A nanobody against an actinomycete transcriptional regulator

The surface that this nanobody covers belongs to a transcriptional regulator from Actinomycetes, and it brings together two parts of the chain. One is a helical stretch where small and nonpolar side chains lie beside an acidic one. The other is a place where a proline leads into a loop that begins with an aspartate. All structures and binding outcomes described here are computed, and none has been measured.

The target sequence, which may be one domain of the protein: MIADDKGAVPRGYRFADHVPYDTPDDLSELQGPTSGIVRVGPHIDTSQDPTYDLADASDLIALYSAVVRAGSADDHRRLLDRATLERLWPDLVLPHRCRETWTAHFPRLRTLGLRALSV

The starting nanobody: QVQLVESGGGLVQAGDSLRVSCAGSGFTFSASSMGWFRQAPGKEREFVASILSGGNAYYADSVRGRFTISRDNAESMMYLQMNSLKPEDTAVYYCAAGTQRSAKFKTPSGYDYWGQGTQVTVSS

Residues are numbered sequentially along each chain, without an antibody numbering scheme. In the starting model, the binder's CDR2 loop meets target Pro90 and Asp91 through Leu52, Ser53, Gly54 and Asn56, while its Tyr58 rests on target Ala57. The CDR3 loop lays Lys104, Phe105 and Lys106 against the target helix between Ala57 and Ile61. Each trial makes one edit to the parent sequence, meaning the best design so far, and is judged against it.

The first trial is G98A, after which the binder is predicted to hold on to the target more tightly than the parent sequence does. Binder Gly98, at the start of CDR3, has no persistent contact with the target, and the alanine only grazes target Val93. So faint a contact may not be the whole explanation. Alanine allows fewer backbone conformations than glycine and could also steady the base of the loop. G98A is carried forward.

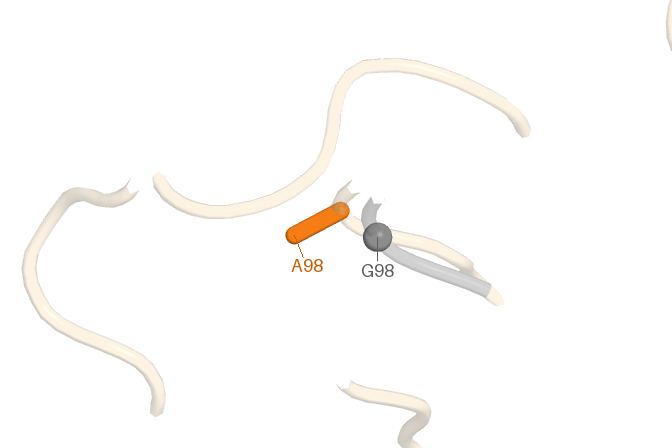
The G98A site, with no target residue near enough to be drawn; in the close-ups the old side chain is gray, the new one orange and any target residues blue. Here and below, any dashes link polar atoms that lie close in one sampled model; the text goes by what most predictions agree on, which may be fewer bonds.

Following G54R, the modelled complex shows severely impaired binding. In CDR2, the backbone of binder Gly54 hydrogen-bonds to the backbone of target Pro90 and to target Asp91. With arginine there, the nanobody cannot be placed reliably on the target. A positive charge might seem a good partner for Asp91, but a backbone that approaches this closely probably leaves little room for a side chain. Gly54 stays.

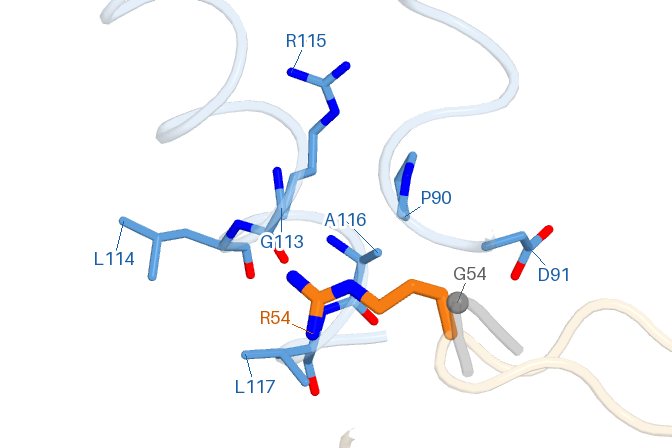
G54R laid onto the parent's pose, with target Pro90, Asp91 and the stretch from Gly113 to Leu117.

When it comes to F105I, predicted binding gets much worse. Binder Phe105 in CDR3 lies against target Ala57 and Ser58, and its backbone hydrogen-bonds to that serine. The isoleucine variant yields no dependable model of the complex, so its contacts are unknown. Isoleucine is still hydrophobic, but it is shorter and branches next to the backbone, which may make it a poor substitute for a flat ring spread over a helix. The edit is dropped.

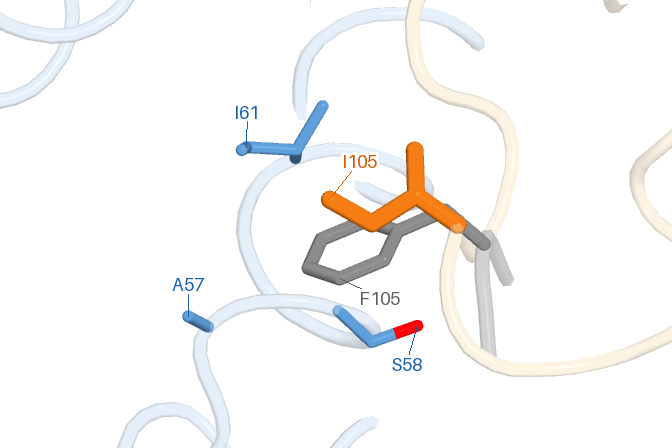
F105I superimposed on the parent's pose, beside target Ala57, Ser58 and Ile61.

L52Q is expected to strongly disfavor complex formation. Binder Leu52 in CDR2 touches both Ile61 in the target helix and Asp91 in the target loop, spanning the two halves of the site. No convincing bound arrangement emerges for the glutamine variant. A plausible reason is that an amide in this position would have to shed water without finding hydrogen bonds in return, a cost that leucine does not pay. Leu52 is retained.

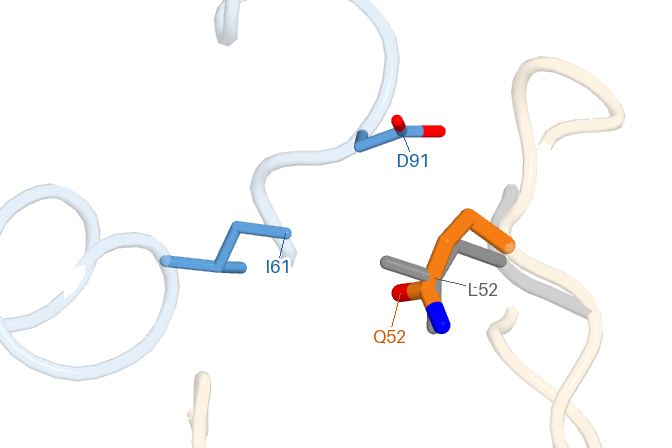
L52Q laid onto the parent's pose, with target Ile61 and Asp91.

The A103G variant gains predicted affinity. Binder Ala103 in CDR3 only brushes target Ala62, and glycine does the same, so the contacts do not explain the gain. Removing the methyl group may let the loop sit more comfortably just ahead of Lys104 and Phe105, or permit a backbone turn that alanine resists. The parent sequence now carries G98A/A103G.

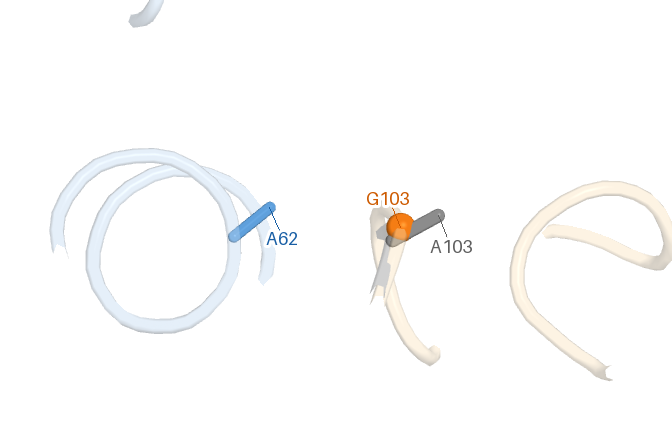
A103G beside target Ala62.

Where S53Y is made, the binder's computed affinity falls steeply. Binder Ser53 in CDR2 forms a hydrogen bond to the backbone of target Pro90. Tyrosine loses that bond and instead leans on target Asp91 and Arg99. Both side chains carry a hydroxyl, but tyrosine holds it much farther from the main chain. The new packing apparently cannot make up for a short polar link between closely apposed chains, and the edit is set aside.

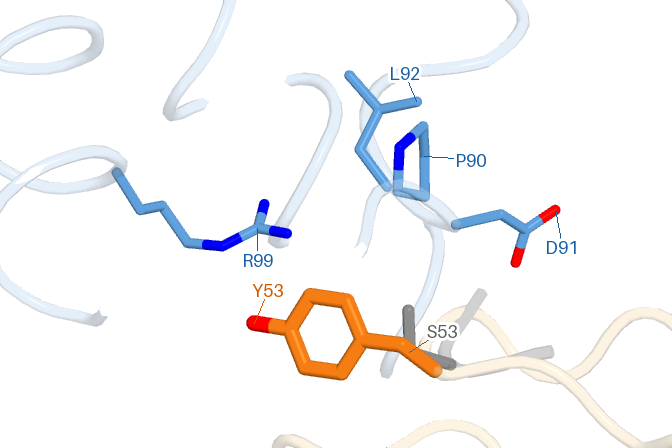
S53Y with target Pro90, Asp91, Leu92 and Arg99.

After K104R, the binder is predicted to hold the target far more loosely than the parent sequence does. Binder Lys104 in CDR3 forms a salt bridge with target Asp59, hydrogen-bonds to the backbone of target Thr51, and lies along target Tyr52, Ser58 and Asp59. Arginine preserves the charge, yet the variant has no well-defined position on the target. This suggests that the site selects for shape too, accepting the compact ammonium tip of lysine more readily than a broad, flat guanidinium group. Lys104 remains.

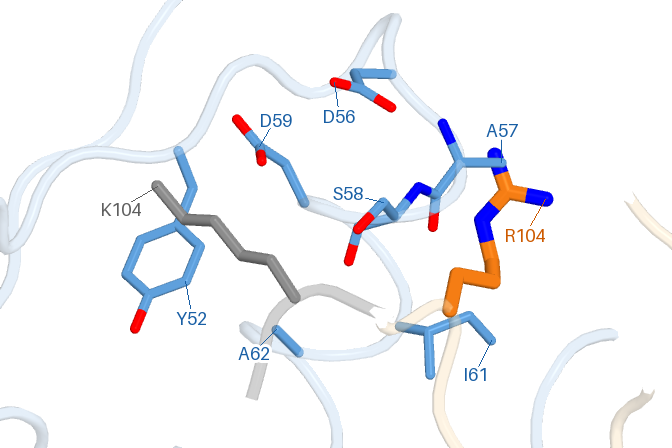
K104R overlaid on the parent's pose, among target residues including Tyr52, Ser58, Asp59 and Ala62.

Following Y58M, the complex shows greatly weakened binding in the prediction. Binder Tyr58, at the end of CDR2, rests against target Ala57, whereas the methionine variant gives no trustworthy complex to inspect. A flexible thioether chain may be unable to replace the broad, rigid surface of the tyrosine. The parent sequence is unchanged.

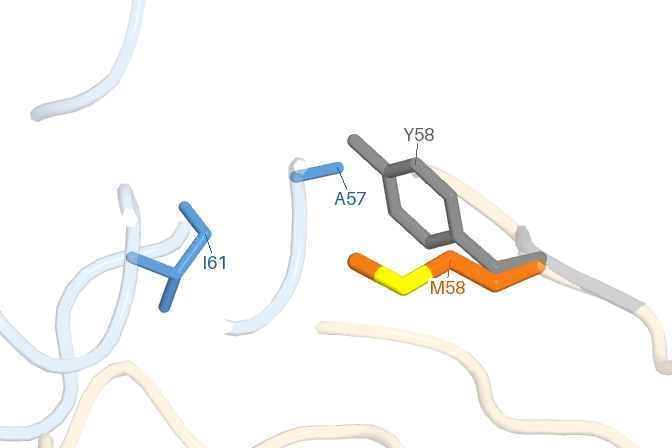
Y58M laid onto the parent's pose, with target Ala57 and Ile61.

With Y58D, modelled binding also gets much worse. The same contact with target Ala57 is at stake, and again the variant cannot be positioned with any certainty. Aspartate is short and charged, so it is probably ill suited to covering an alanine methyl group, particularly on a target surface that already bears acidic residues. This edit is discarded too.

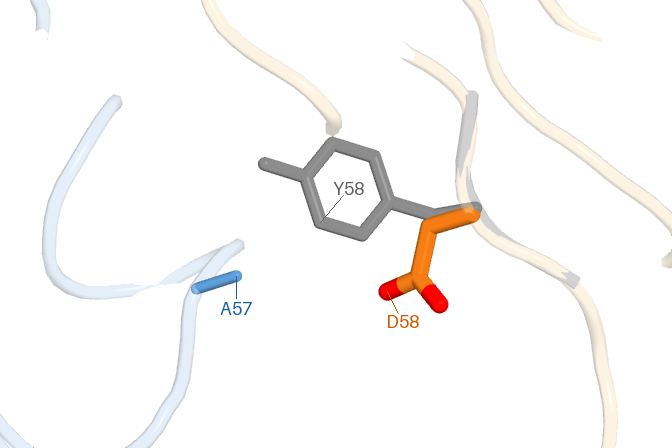
Y58D superimposed on the parent's pose, next to target Ala57.

G54R, tried again now that the parent sequence includes A103G, is still expected to strongly disfavor complex formation. Binder Gly54 has the same backbone hydrogen bonds to target Pro90 and Asp91 as before, and the arginine variant once more lacks a credible binding mode. The change in CDR3 does not appear to relax the demands on CDR2, so glycine is kept.

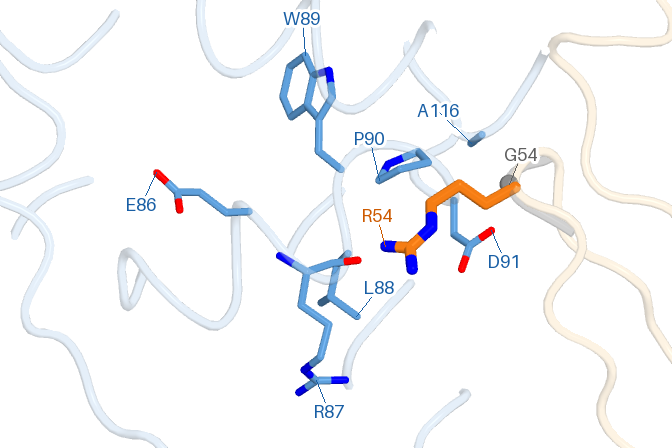
G54R laid onto the parent's pose, with target Glu86 through Asp91 and Ala116.

The Y58F variant loses a great deal of predicted affinity. Binder Tyr58 contacts target Ala57, and phenylalanine keeps that contact while also reaching target Ser58 and Ile61. Elsewhere, however, the backbone of binder Lys106 loses its hydrogen bond to target Ser58. One reading is that the ring settles differently without its hydroxyl and disturbs the way CDR3 meets the helix. Together with the methionine and aspartate trials, this suggests that the position needs both the ring and the hydroxyl. Tyr58 stays.

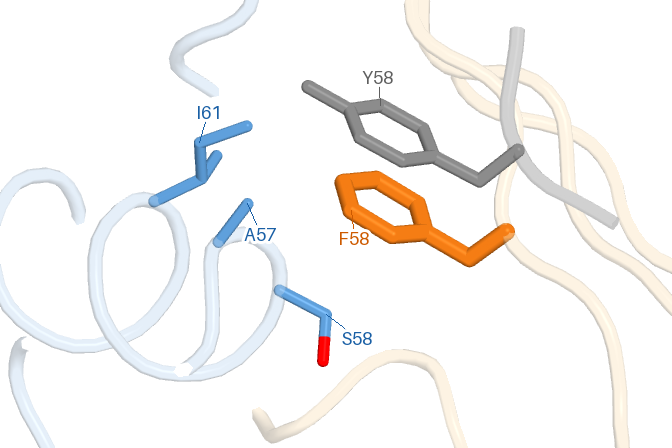
Y58F with target Ala57, Ser58 and Ile61.

Where F105L is made, predicted affinity drops sharply. In the current parent, binder Phe105 covers target Ala57, Ser58 and Ile61 and retains its backbone hydrogen bond to the serine. The leucine variant finds no reliable placement. Leucine lacks the branch next to the backbone that isoleucine has, so that branch alone cannot account for both losses. The reach and flat face of the aromatic ring are the likelier requirement, and Phe105 is retained.

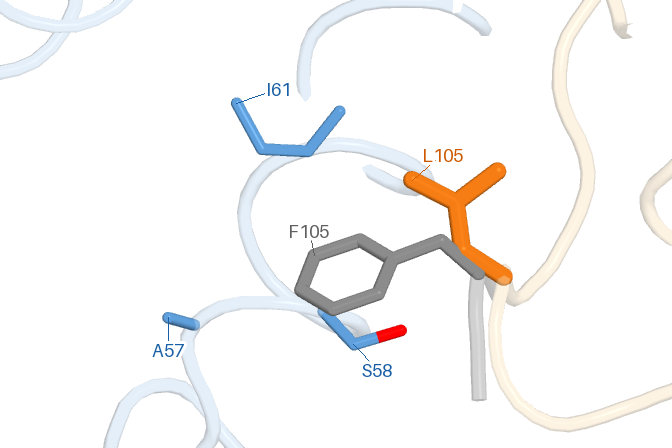
F105L overlaid on the parent's pose, with target Ala57, Ser58 and Ile61.

After R101N, the binder is expected to grip the target more tightly than the parent sequence does. Binder Arg101 in CDR3 places its positive charge near that of target Arg69. Asparagine removes this pairing and forms a hydrogen bond to target Ser65. Relief of repulsion and the new bond probably both help, although a single substitution cannot separate them. The parent sequence becomes G98A/R101N/A103G.

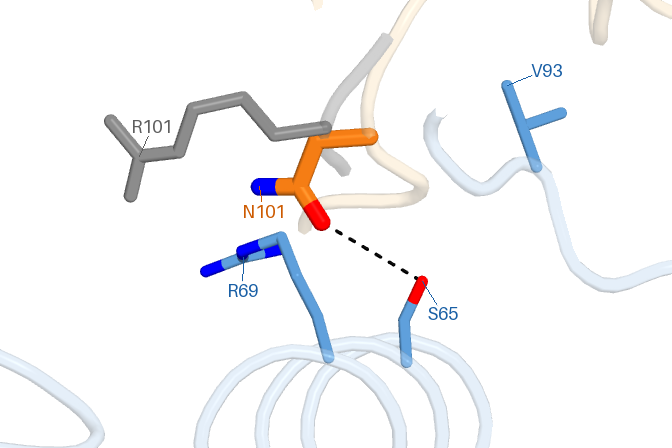
R101N with target Ser65, Arg69 and Val93.

Following G54D, the computed complex shows badly impaired binding. Binder Gly54 ties CDR2 to target Pro90 and Asp91 through its backbone, and with aspartate the bound geometry is left unresolved. Repulsion from Asp91 may contribute, but positively charged arginine also fares poorly here. The simpler inference is that the position needs the small size or backbone freedom of glycine. The edit is not kept.

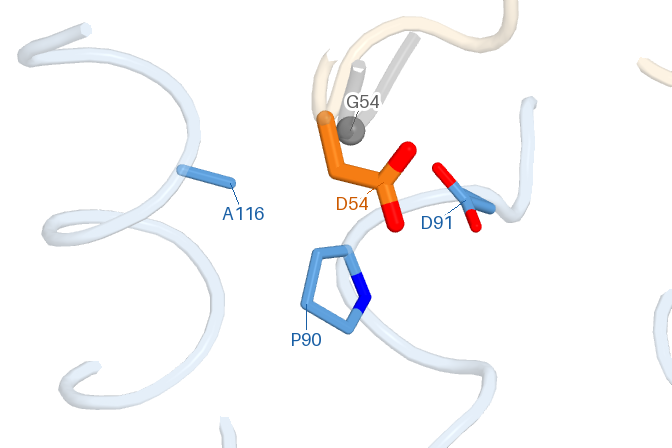
G54D laid onto the parent's pose, with target Pro90, Asp91 and Ala116.

When it comes to G103W, predicted binding gets far worse. Binder Gly103 lightly skims target Ser58, Ile61 and Ala62, and the tryptophan variant cannot be confidently seated on the target. Light contact need not mean that there is a cavity to fill. Since glycine outperforms both alanine and tryptophan, CDR3 probably passes too close to the helix, or turns too tightly, to welcome a side chain here. Gly103 remains.

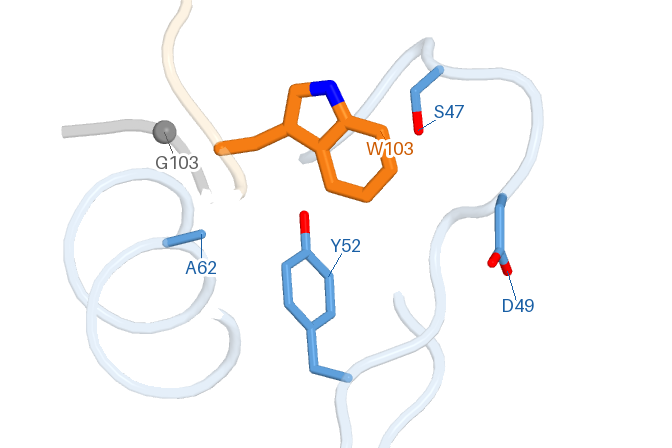
G103W superimposed on the parent's pose, with target Ser47, Asp49, Tyr52 and Ala62.

The best design overall is G98A/R101N/A103G. It is predicted to bind far better than the starting nanobody, and its interface is modelled with confidence.

Its sequence: QVQLVESGGGLVQAGDSLRVSCAGSGFTFSASSMGWFRQAPGKEREFVASILSGGNAYYADSVRGRFTISRDNAESMMYLQMNSLKPEDTAVYYCAAATQNSGKFKTPSGYDYWGQGTQVTVSS

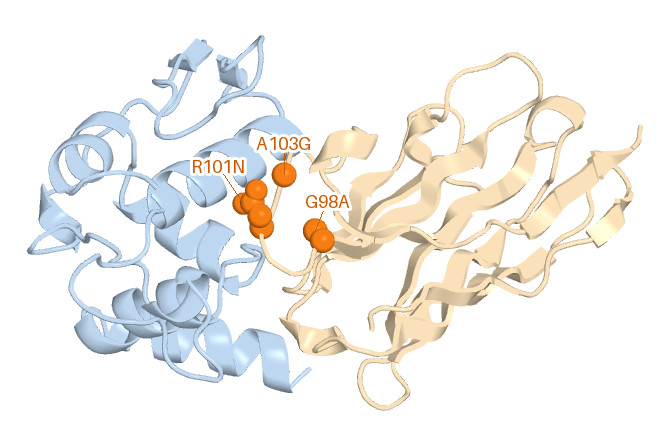
The whole final complex, with the target pale blue, the binder pale orange and the side chains changed by G98A/R101N/A103G as orange spheres.

The predictions favor a binder whose CDR2 fits closely against target Pro90 and Asp91. In the final model, binder Ser53, Gly54, Gly55 and Asn56 supply the hydrogen bonds there, many involving backbone atoms, and the trials point to a short hydroxyl side chain at 53 and none at 54. Nonpolar Leu52 of the binder links this patch to target Ile61. Along the target helix, the favored binder residues are tyrosine at 58 against Ala57, phenylalanine at 105 over Ala57, Ser58 and Ile61, and lysine at 104 paired with Asp59. The backbones of binder Phe105 and Lys106 hold target Ser58.

The predicted gains lie earlier in CDR3, at positions whose starting contacts are absent, faint or electrostatically unfavorable. Here the models prefer alanine at 98, glycine at 103 and a neutral hydrogen-bonding asparagine at 101, beside which the unedited Ser102 bonds to target Ser65 and Val93. They argue against positive charge near target Arg69, added bulk at binder positions 53, 54 and 103, and a polar amide at 52. They also disfavor seemingly conservative replacements of binder Tyr58, Lys104 and Phe105, where this surface appears to recognize the particular side chain as well as its chemical class.